Shaping a minibinder against a SurA N-terminal domain-containing protein

A lone tyrosine stands among the alanines, aliphatic side chains and glutamates of a mostly helical site on our target, a SurA N-terminal domain-containing protein from Actinomycetota. All structures here are computed, and whether binding goes up or down is a prediction that no experiment has checked.

Target sequence: MSAVAVVGALAGCSAKPGVAATVNGQEISTQEVATTISDFEPLSGDIAASAVLNELVLEPIYLKVAEKYDVAVSVDDAKSAIASAFEGQTTIPDSAGTIAIARFELTANKISESTDASAIAEEIAAELKAASISVNPRFGTFDPETASVTSVVTSPTTPAWQFATATPTATATPTQ

Starting binder, 63 residues: DLFLALLLALFFLFFILYILLYKFKRKNNDRDDDDDDDDDYAEVLRKLYNFYMFNYEVYEKLQ

The predicted pose of the binder on its target:
């Protein structure tokens, strides 16, 4: 009954069981990531966990600013969009992660159509710079320069280096 | 390179956005008339472009 002591030395530095990421002290659970992957599988197939987590990390920050400018998509509208997208499926998902992804994507689109888009982008960038974001290394690496969760592997079956010509360097400066 | 990385990181997310916007648009239009199908496709593509350009602008402001 003493296996716990052995695991402590190997557990790693920052991994908290059941937590995939934190955003300004708010935890995103590994269960939420897994449920979201499962929810979208009938539409998109197997989604990379790093991609799901990237959106879940960005969602609270984008939504915070979008609500200030009254351009945030409501939970109800996101649920309606999910119901429409999953029409014909036996189950229409209603998990928190799936709703958050729909809200994020629809809200980012609504912002892009707003006359305040540039001001909102500036505020989102400022919030991202100020944010305390950590990501469980199991899911990938958080890159503060792009505010994204990136994986070494871009495909489940293809090594990342086989797509390296399309993958930018971490320190690359934008062209222009 | 960094522009391409941002595009690739969001590629799968663009696919989901396309599905959400396309299906949502078709549901709203399907009840009475099919004349809007070409307009629906072009509208979805425009929304995907706007989504991409907005996220690119956020990236620029991070720099």
């Amino acid at each position: 009954m003493s296996a716990v002591a052995v695991v402590g030395a190997l557990a790693g530095c920052s991994a908290k069981p059941g937590v995939a990421a934190t955003v300004n002290g708010q935890e995103i659970s590994t269960q939420e990531v897994a449920t979201t992957i499962s929810d979208f599988e009938p539409l998109s197939g197997d989604i990379a966990a790093s991609a799901v987590l990237n959106e879940l990390v960005l969602e609270p920050i984008y939504l915070k600013v979008a609500e200030k400018y009254d351009v945030a998509v409501s939970v109800d509208d996101a649920k309606s969009a999910i119901a429409s997208a999953f029409e014909g499926q036996t189950t229409i998902p209603d998990s928190a992660g799936t709703i958050a992804i729909a809200r994020f994507e629809l809200t980012a689109n609504k912002i892009s159509e707003s006359t305040d888009a540039s001001a909102i982008a500036e505020e989102i960038a400022a919030e991202l710079k100020a944010a305390s974001i950590s990501v469980n290394p199991r899911f990938g690496t958080f890159d503060p320069e792009t505010a994204s969760v990136t994986s070494v592997v871009t495909s489940p079956t293809t090594p990342a280096w086989q797509f390296a010509t399309a993958t930018p360097t971490a320190t690359a400066t934008p062209t222009q | 390179d960094l522009f391409l990385a941002l595009l690739l990181a969001l590629f799968f997310l663009f696919f989901i956005l396309y599905i959400l916007l396309y299906k949502f648009k078709r549901k709203n239009n399907d009840r009475d008339d099919d004349d809007d199908d070409d307009d629906d496709y072009a509208e979805v593509l425009r929304k995907l472009y706007n989504f991409y350009m907005f996220n690119y602008e956020v990236y620029e402001k991070l720099q």

The binder's first helix lies along target Phe40, Ile47, Glu55 and Glu105. Its second sets Phe54 beside that tyrosine, the target's Tyr62, and runs on toward target Leu128. Each trial swaps binder residues in the baseline, the best design so far.

1. L4N/F51I/N55I/L62Q is predicted to impair binding. No reliable pose emerges, so only the old contacts offer clues. Isoleucine cannot replace Asn55's hydrogen bond to target Tyr62, and glutamine brings a polar amide where Leu62 rests against target Ala125 and Leu128. Either could contribute.

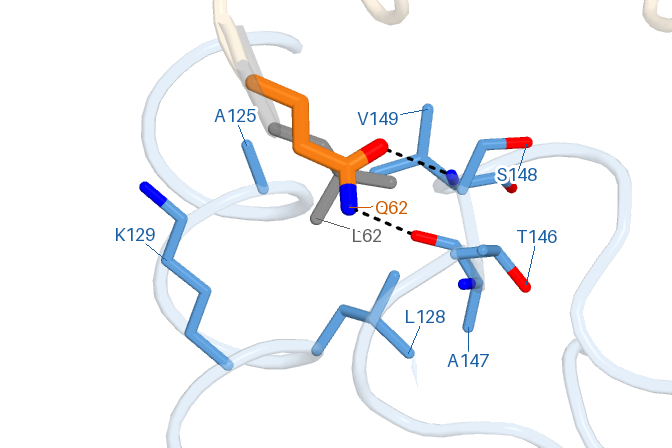
L62Q near target Ala125, Leu128 and Lys129, with the old side chain gray, the new one orange and target residues blue. Dashes in these pictures mark polar contacts in a single prediction; the discussion ignores those that don't recur across predictions.

2. With I16V/K23Q/K27H/F51D, predicted binding is weaker. The placement is again uncertain. Valine shortens the side chain that meets target Phe40, and aspartate puts a charge where a ring covers target Ala108, both plausible costs.

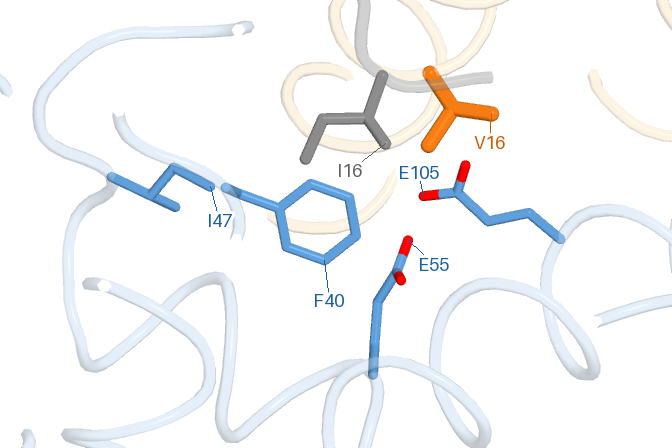
I16V, laid onto the earlier pose, with target Phe40, Ile47 and Glu105.

3. I16A/F51Y/L62I is also predicted to impair binding. Alanine probably falls short of target Phe40, and isoleucine's branching may fit poorly beside target Leu128. Without a trustworthy pose, the blame cannot be divided.

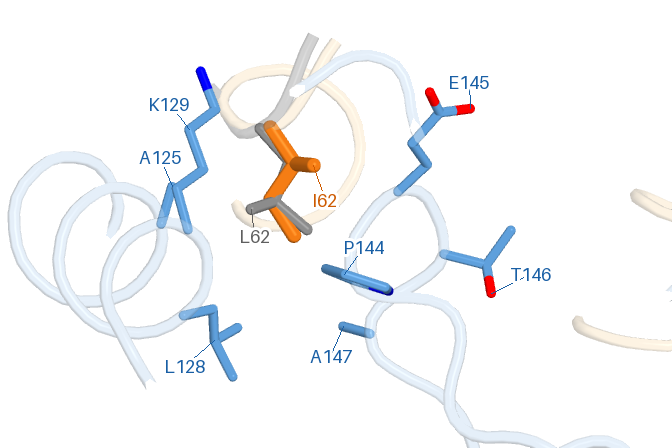
L62I beside target Ala125, Leu128 and Thr146.

4. Predicted binding is stronger with L6V/L10N/F12K/L20M, which becomes the baseline. Lys12 keeps the old phenylalanine's contact with target Ile47 and adds a hydrogen bond to the backbone of target Asp46. Flexible Met20 retains target Ala102 and extends to Ala81 and Leu106. Val6 stays clear and Asn10 only grazes the target, so positions 12 and 20 are the likelier contributors.

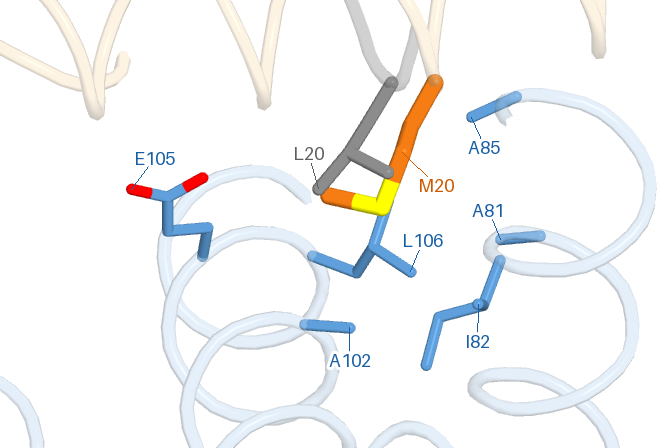
L20M among target Ala81, Ala102 and Leu106.

5. L21I leaves predicted binding essentially unchanged and is not kept. Leucine lies against target Asn109, while isoleucine merely brushes it, suggesting that this contact can loosen at little cost.

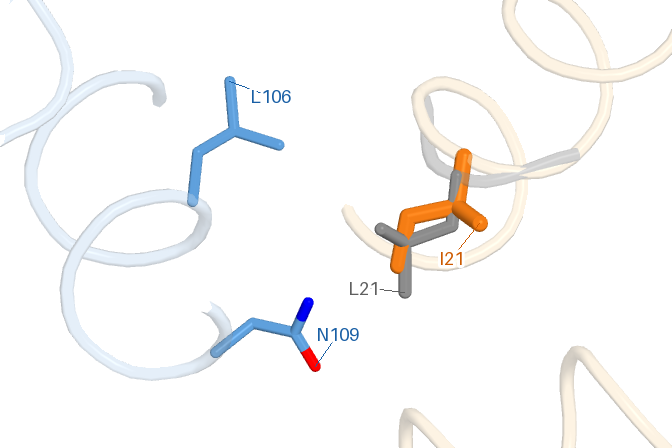
L21I next to target Leu106 and Asn109.

6. L2K/F14R/E57R/L62M is predicted to impair binding. Salt bridges do form, from Lys2 to target Asp143 and Glu145 and from Arg14 to target Glu55 and Glu105. But Arg57 gives up the hydrogen bond to target Ser118, Met62 loses target Thr146, and the binder's Ile16 and Leu17 lose their Phe40 contact and Glu105 hydrogen bond, respectively. The new charge pairs apparently cannot compensate.

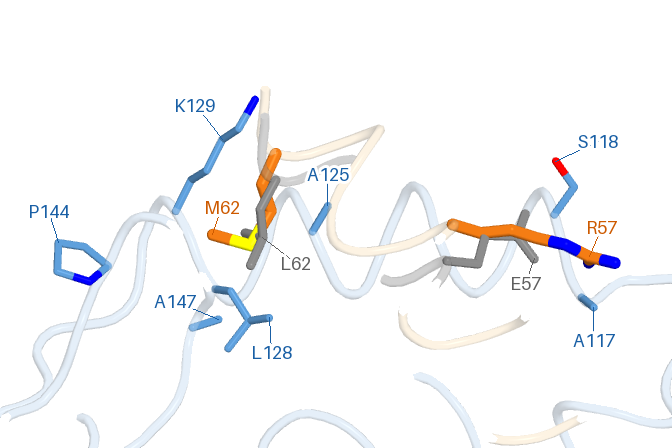
L62M and E57R with target Ser118, Ala125 and Leu128.

7. E57M makes no appreciable difference to predicted binding, and the baseline stays. Methionine covers target Ser118 and Ala121 as glutamate does, without the hydrogen bond. That bond thus looks dispensable, and its loss alone probably does not explain trial 6.

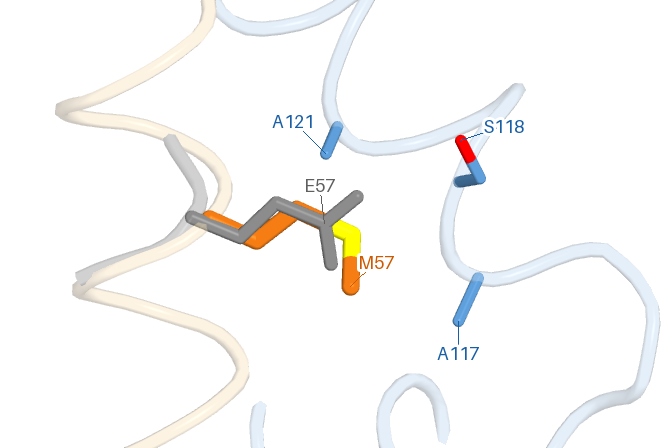
E57M against target Ala117, Ser118 and Ala121.

8. For L13I/L21V/F54Y, predicted binding is weaker. The model finds no dependable pose. The binder's Phe54 occupies a largely nonpolar pocket lined by target Tyr62, Ile111, Ala117, Ala121 and Ile124, where an added hydroxyl may be awkward. Isoleucine could also disturb Leu13's fit against target Ile47 and Ala51.

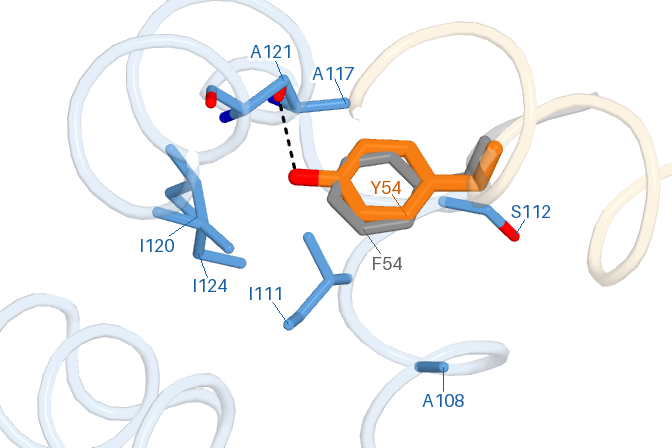
F54Y among target Ile111, Ala117, Ala121 and Ile124.

9. L17K/K23W is predicted to impair binding. Leu17 lies against target Glu105, with a backbone hydrogen bond to it, and Lys23 against target Ser84 and Ala85. Neither replacement holds any lasting contact, even though lysine could in principle pair with that glutamate.

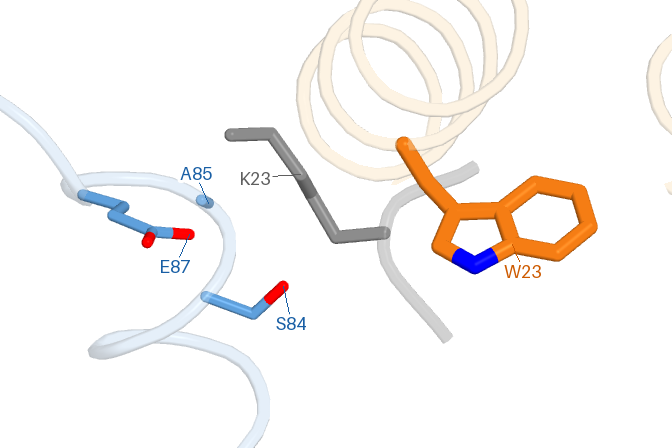
K23W near target Ser84, Ala85 and Glu87.

10. A9D/F24Q is predicted to improve binding and is carried forward. Ala9 only skims target Ala51, whereas Asp9 reaches target Ala48 and hydrogen-bonds to its backbone. Gln24 meets target Ala81, which the phenylalanine no longer touches. Polar groups seem to suit these margins, though either swap could account for the gain.

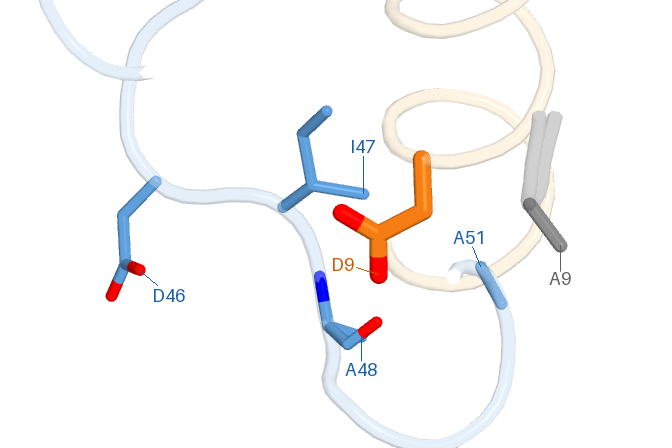
A9D with target Asp46, Ile47 and Ala48, the old binder laid onto the new pose.

11. K12Y alone makes predicted binding weaker. Tyrosine moves to target Ala51, abandoning Ser44, Asp46 and Ile47 along with the backbone hydrogen bond, and the pose shifts. Lysine's slender chain and terminal amine appear to suit this loop better than a ring, consistent with trial 4.

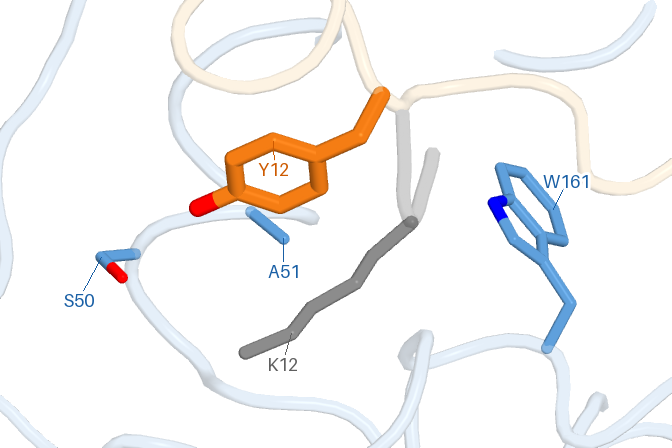
K12Y near target Ser50, Ala51 and Trp161, the old binder laid onto the new pose.

12. Predicted binding is much weaker with N10D/L21F/Y52D/N55Y. Asp10 hydrogen-bonds to target Asn54 but sits near the like charge of target Glu55. Phe21 leaves target Asn109, Asp52 forfeits the tyrosine's packing and hydrogen bond with target Trp161, and bulky Tyr55 loses the bond to target Tyr62. The binder shifts, probably under several of these strains.

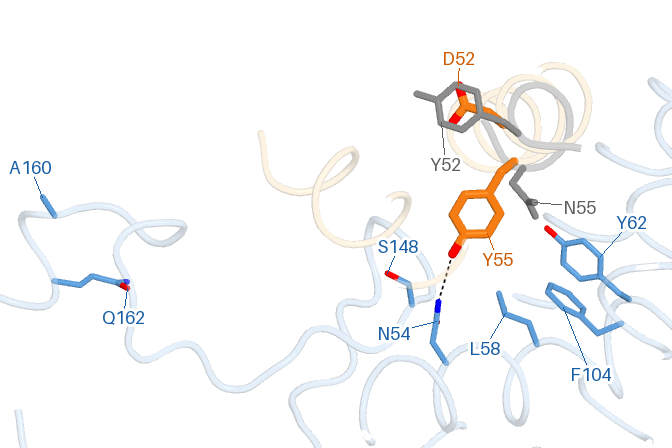
N55Y and Y52D with target Asn54, Leu58, Tyr62 and Ala160.

13. F14L is predicted to improve binding, giving a new baseline. Phenylalanine has no persistent contact here and leucine just grazes target Glu105, so the contacts do not explain the gain.

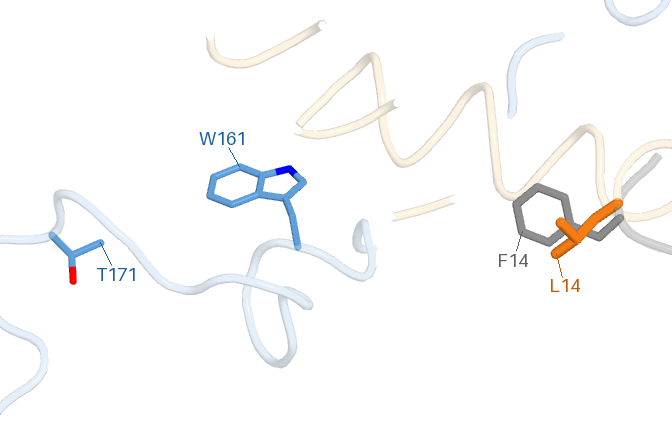
F14L with target Trp161 and Thr171.

14. L13Y/M53Y/Y56S/Q63Y is predicted to impair binding severely. No convincing pose remains. Tyrosine may be too bulky for Leu13's place between target Ile47, Ala51 and Glu55, but the swaps also alter residues that touch target Thr167 and hydrogen-bond to the backbone of target Glu145.

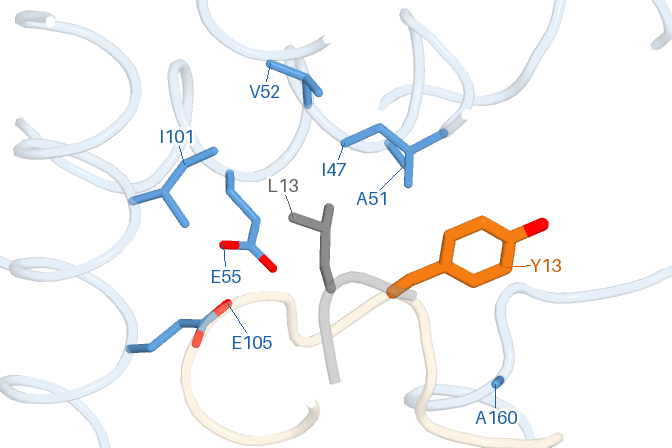
L13Y among target Ile47, Ala51, Val52 and Glu55.

15. L13M/F15K/K25V gives stronger predicted binding and takes over as the baseline. Met13 keeps leucine's partners and reaches on to target Val52 and Ile101, as a longer, unbranched nonpolar chain can. Lys15 turns a glancing contact into a hydrogen bond with the backbone of target Leu43. Val25 stays off the interface. The contributions are not separated.

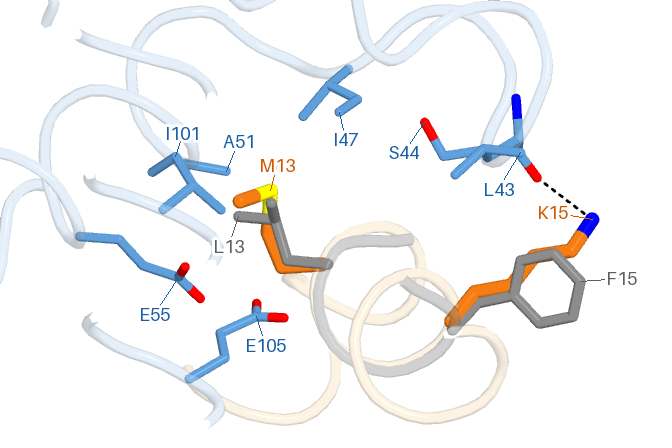
L13M and F15K with target Leu43, Ile47, Ala51 and Ile101.

16. With D9E/N50S/N55Q, predicted binding holds about level, and the swaps are dropped. Glu9 touches target Ala48, which Asp9 no longer steadily does, and Ser50 skims target Ser112 just as asparagine does. Gln55 preserves the hydrogen bond to target Tyr62, so either amide seems to serve.

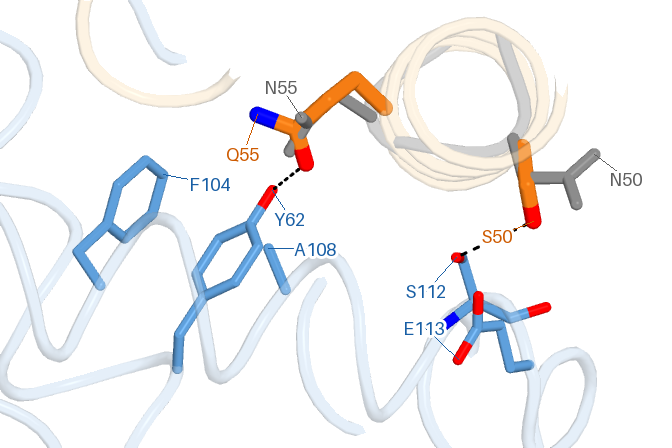
N55Q and N50S near target Tyr62, Ala108 and Ser112.

17. K12A/M13Q/F51Q/F54Y is predicted to impair binding sharply. Ala12 loses the bond to target Asp46, and Gln13 withdraws from target Ile47, Val52 and Ile101. Gln51 and Tyr54 find new hydrogen bonds to the target backbone, but Tyr54 loses target Tyr62 and Ile124, and the pose shifts. Polar bonds seem a poor trade for this nonpolar packing.

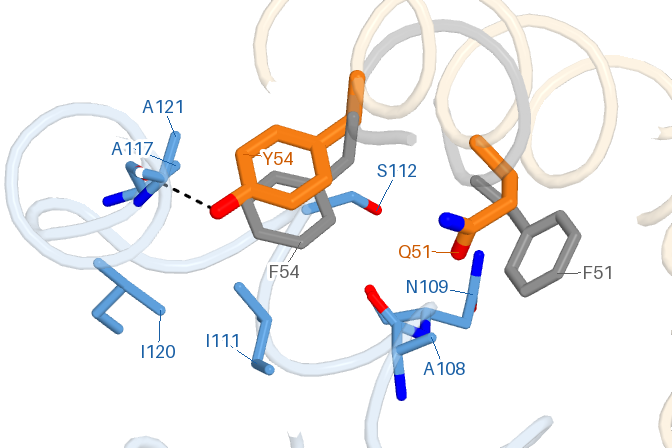
F54Y and F51Q with target Ala108, Asn109, Ile111 and Ala117.

The best design is that of trial 15, carrying L6V/A9D/L10N/F12K/L13M/F14L/F15K/L20M/F24Q/K25V, all in the first helix. Its interface is modelled with confidence, and its predicted binding is far stronger than the starting binder's.

Final sequence: DLFLAVLLDNFKMLKILYIMLYKQVRKNNDRDDDDDDDDDYAEVLRKLYNFYMFNYEVYEKLQ

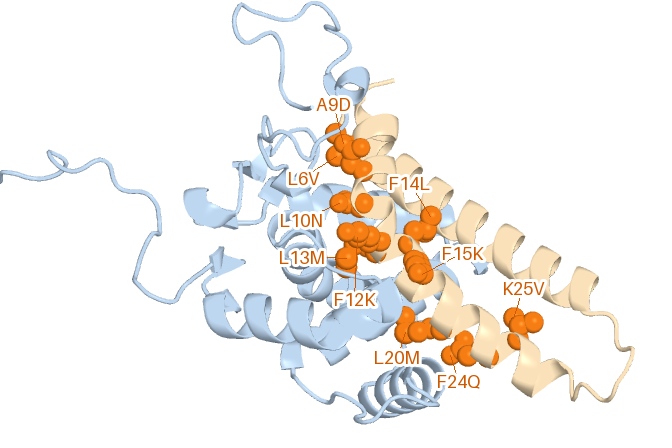
The whole final complex, target pale blue and binder pale orange, with side chains that differ from the start as orange spheres.

On the binder's first helix, the predictions favor flexible nonpolar side chains flanked by hydrogen-bond donors. Methionine suits position 13, toward target Val52 and Ile101, and position 20, toward target Leu106. Ile16 and Leu17 cover target Phe40 and Glu105, while lysines at 12 and 15 reach the target backbone at Asp46 and Leu43. Leucine is preferred to phenylalanine at 14.

On the second helix, they favor keeping Phe51 over target Ala108, Phe54 in its pocket, an amide at 55 for target Tyr62, and Leu62 against target Leu128. Position 57 accepts glutamate or methionine. Most of these preferences rest on grouped swaps, so they are inferences. The predictions argue against a ring at binder position 12 and, less directly, against bulk at 13 or 55, polar groups at 13, 51 or 54, and salt bridges gained at the expense of existing packing.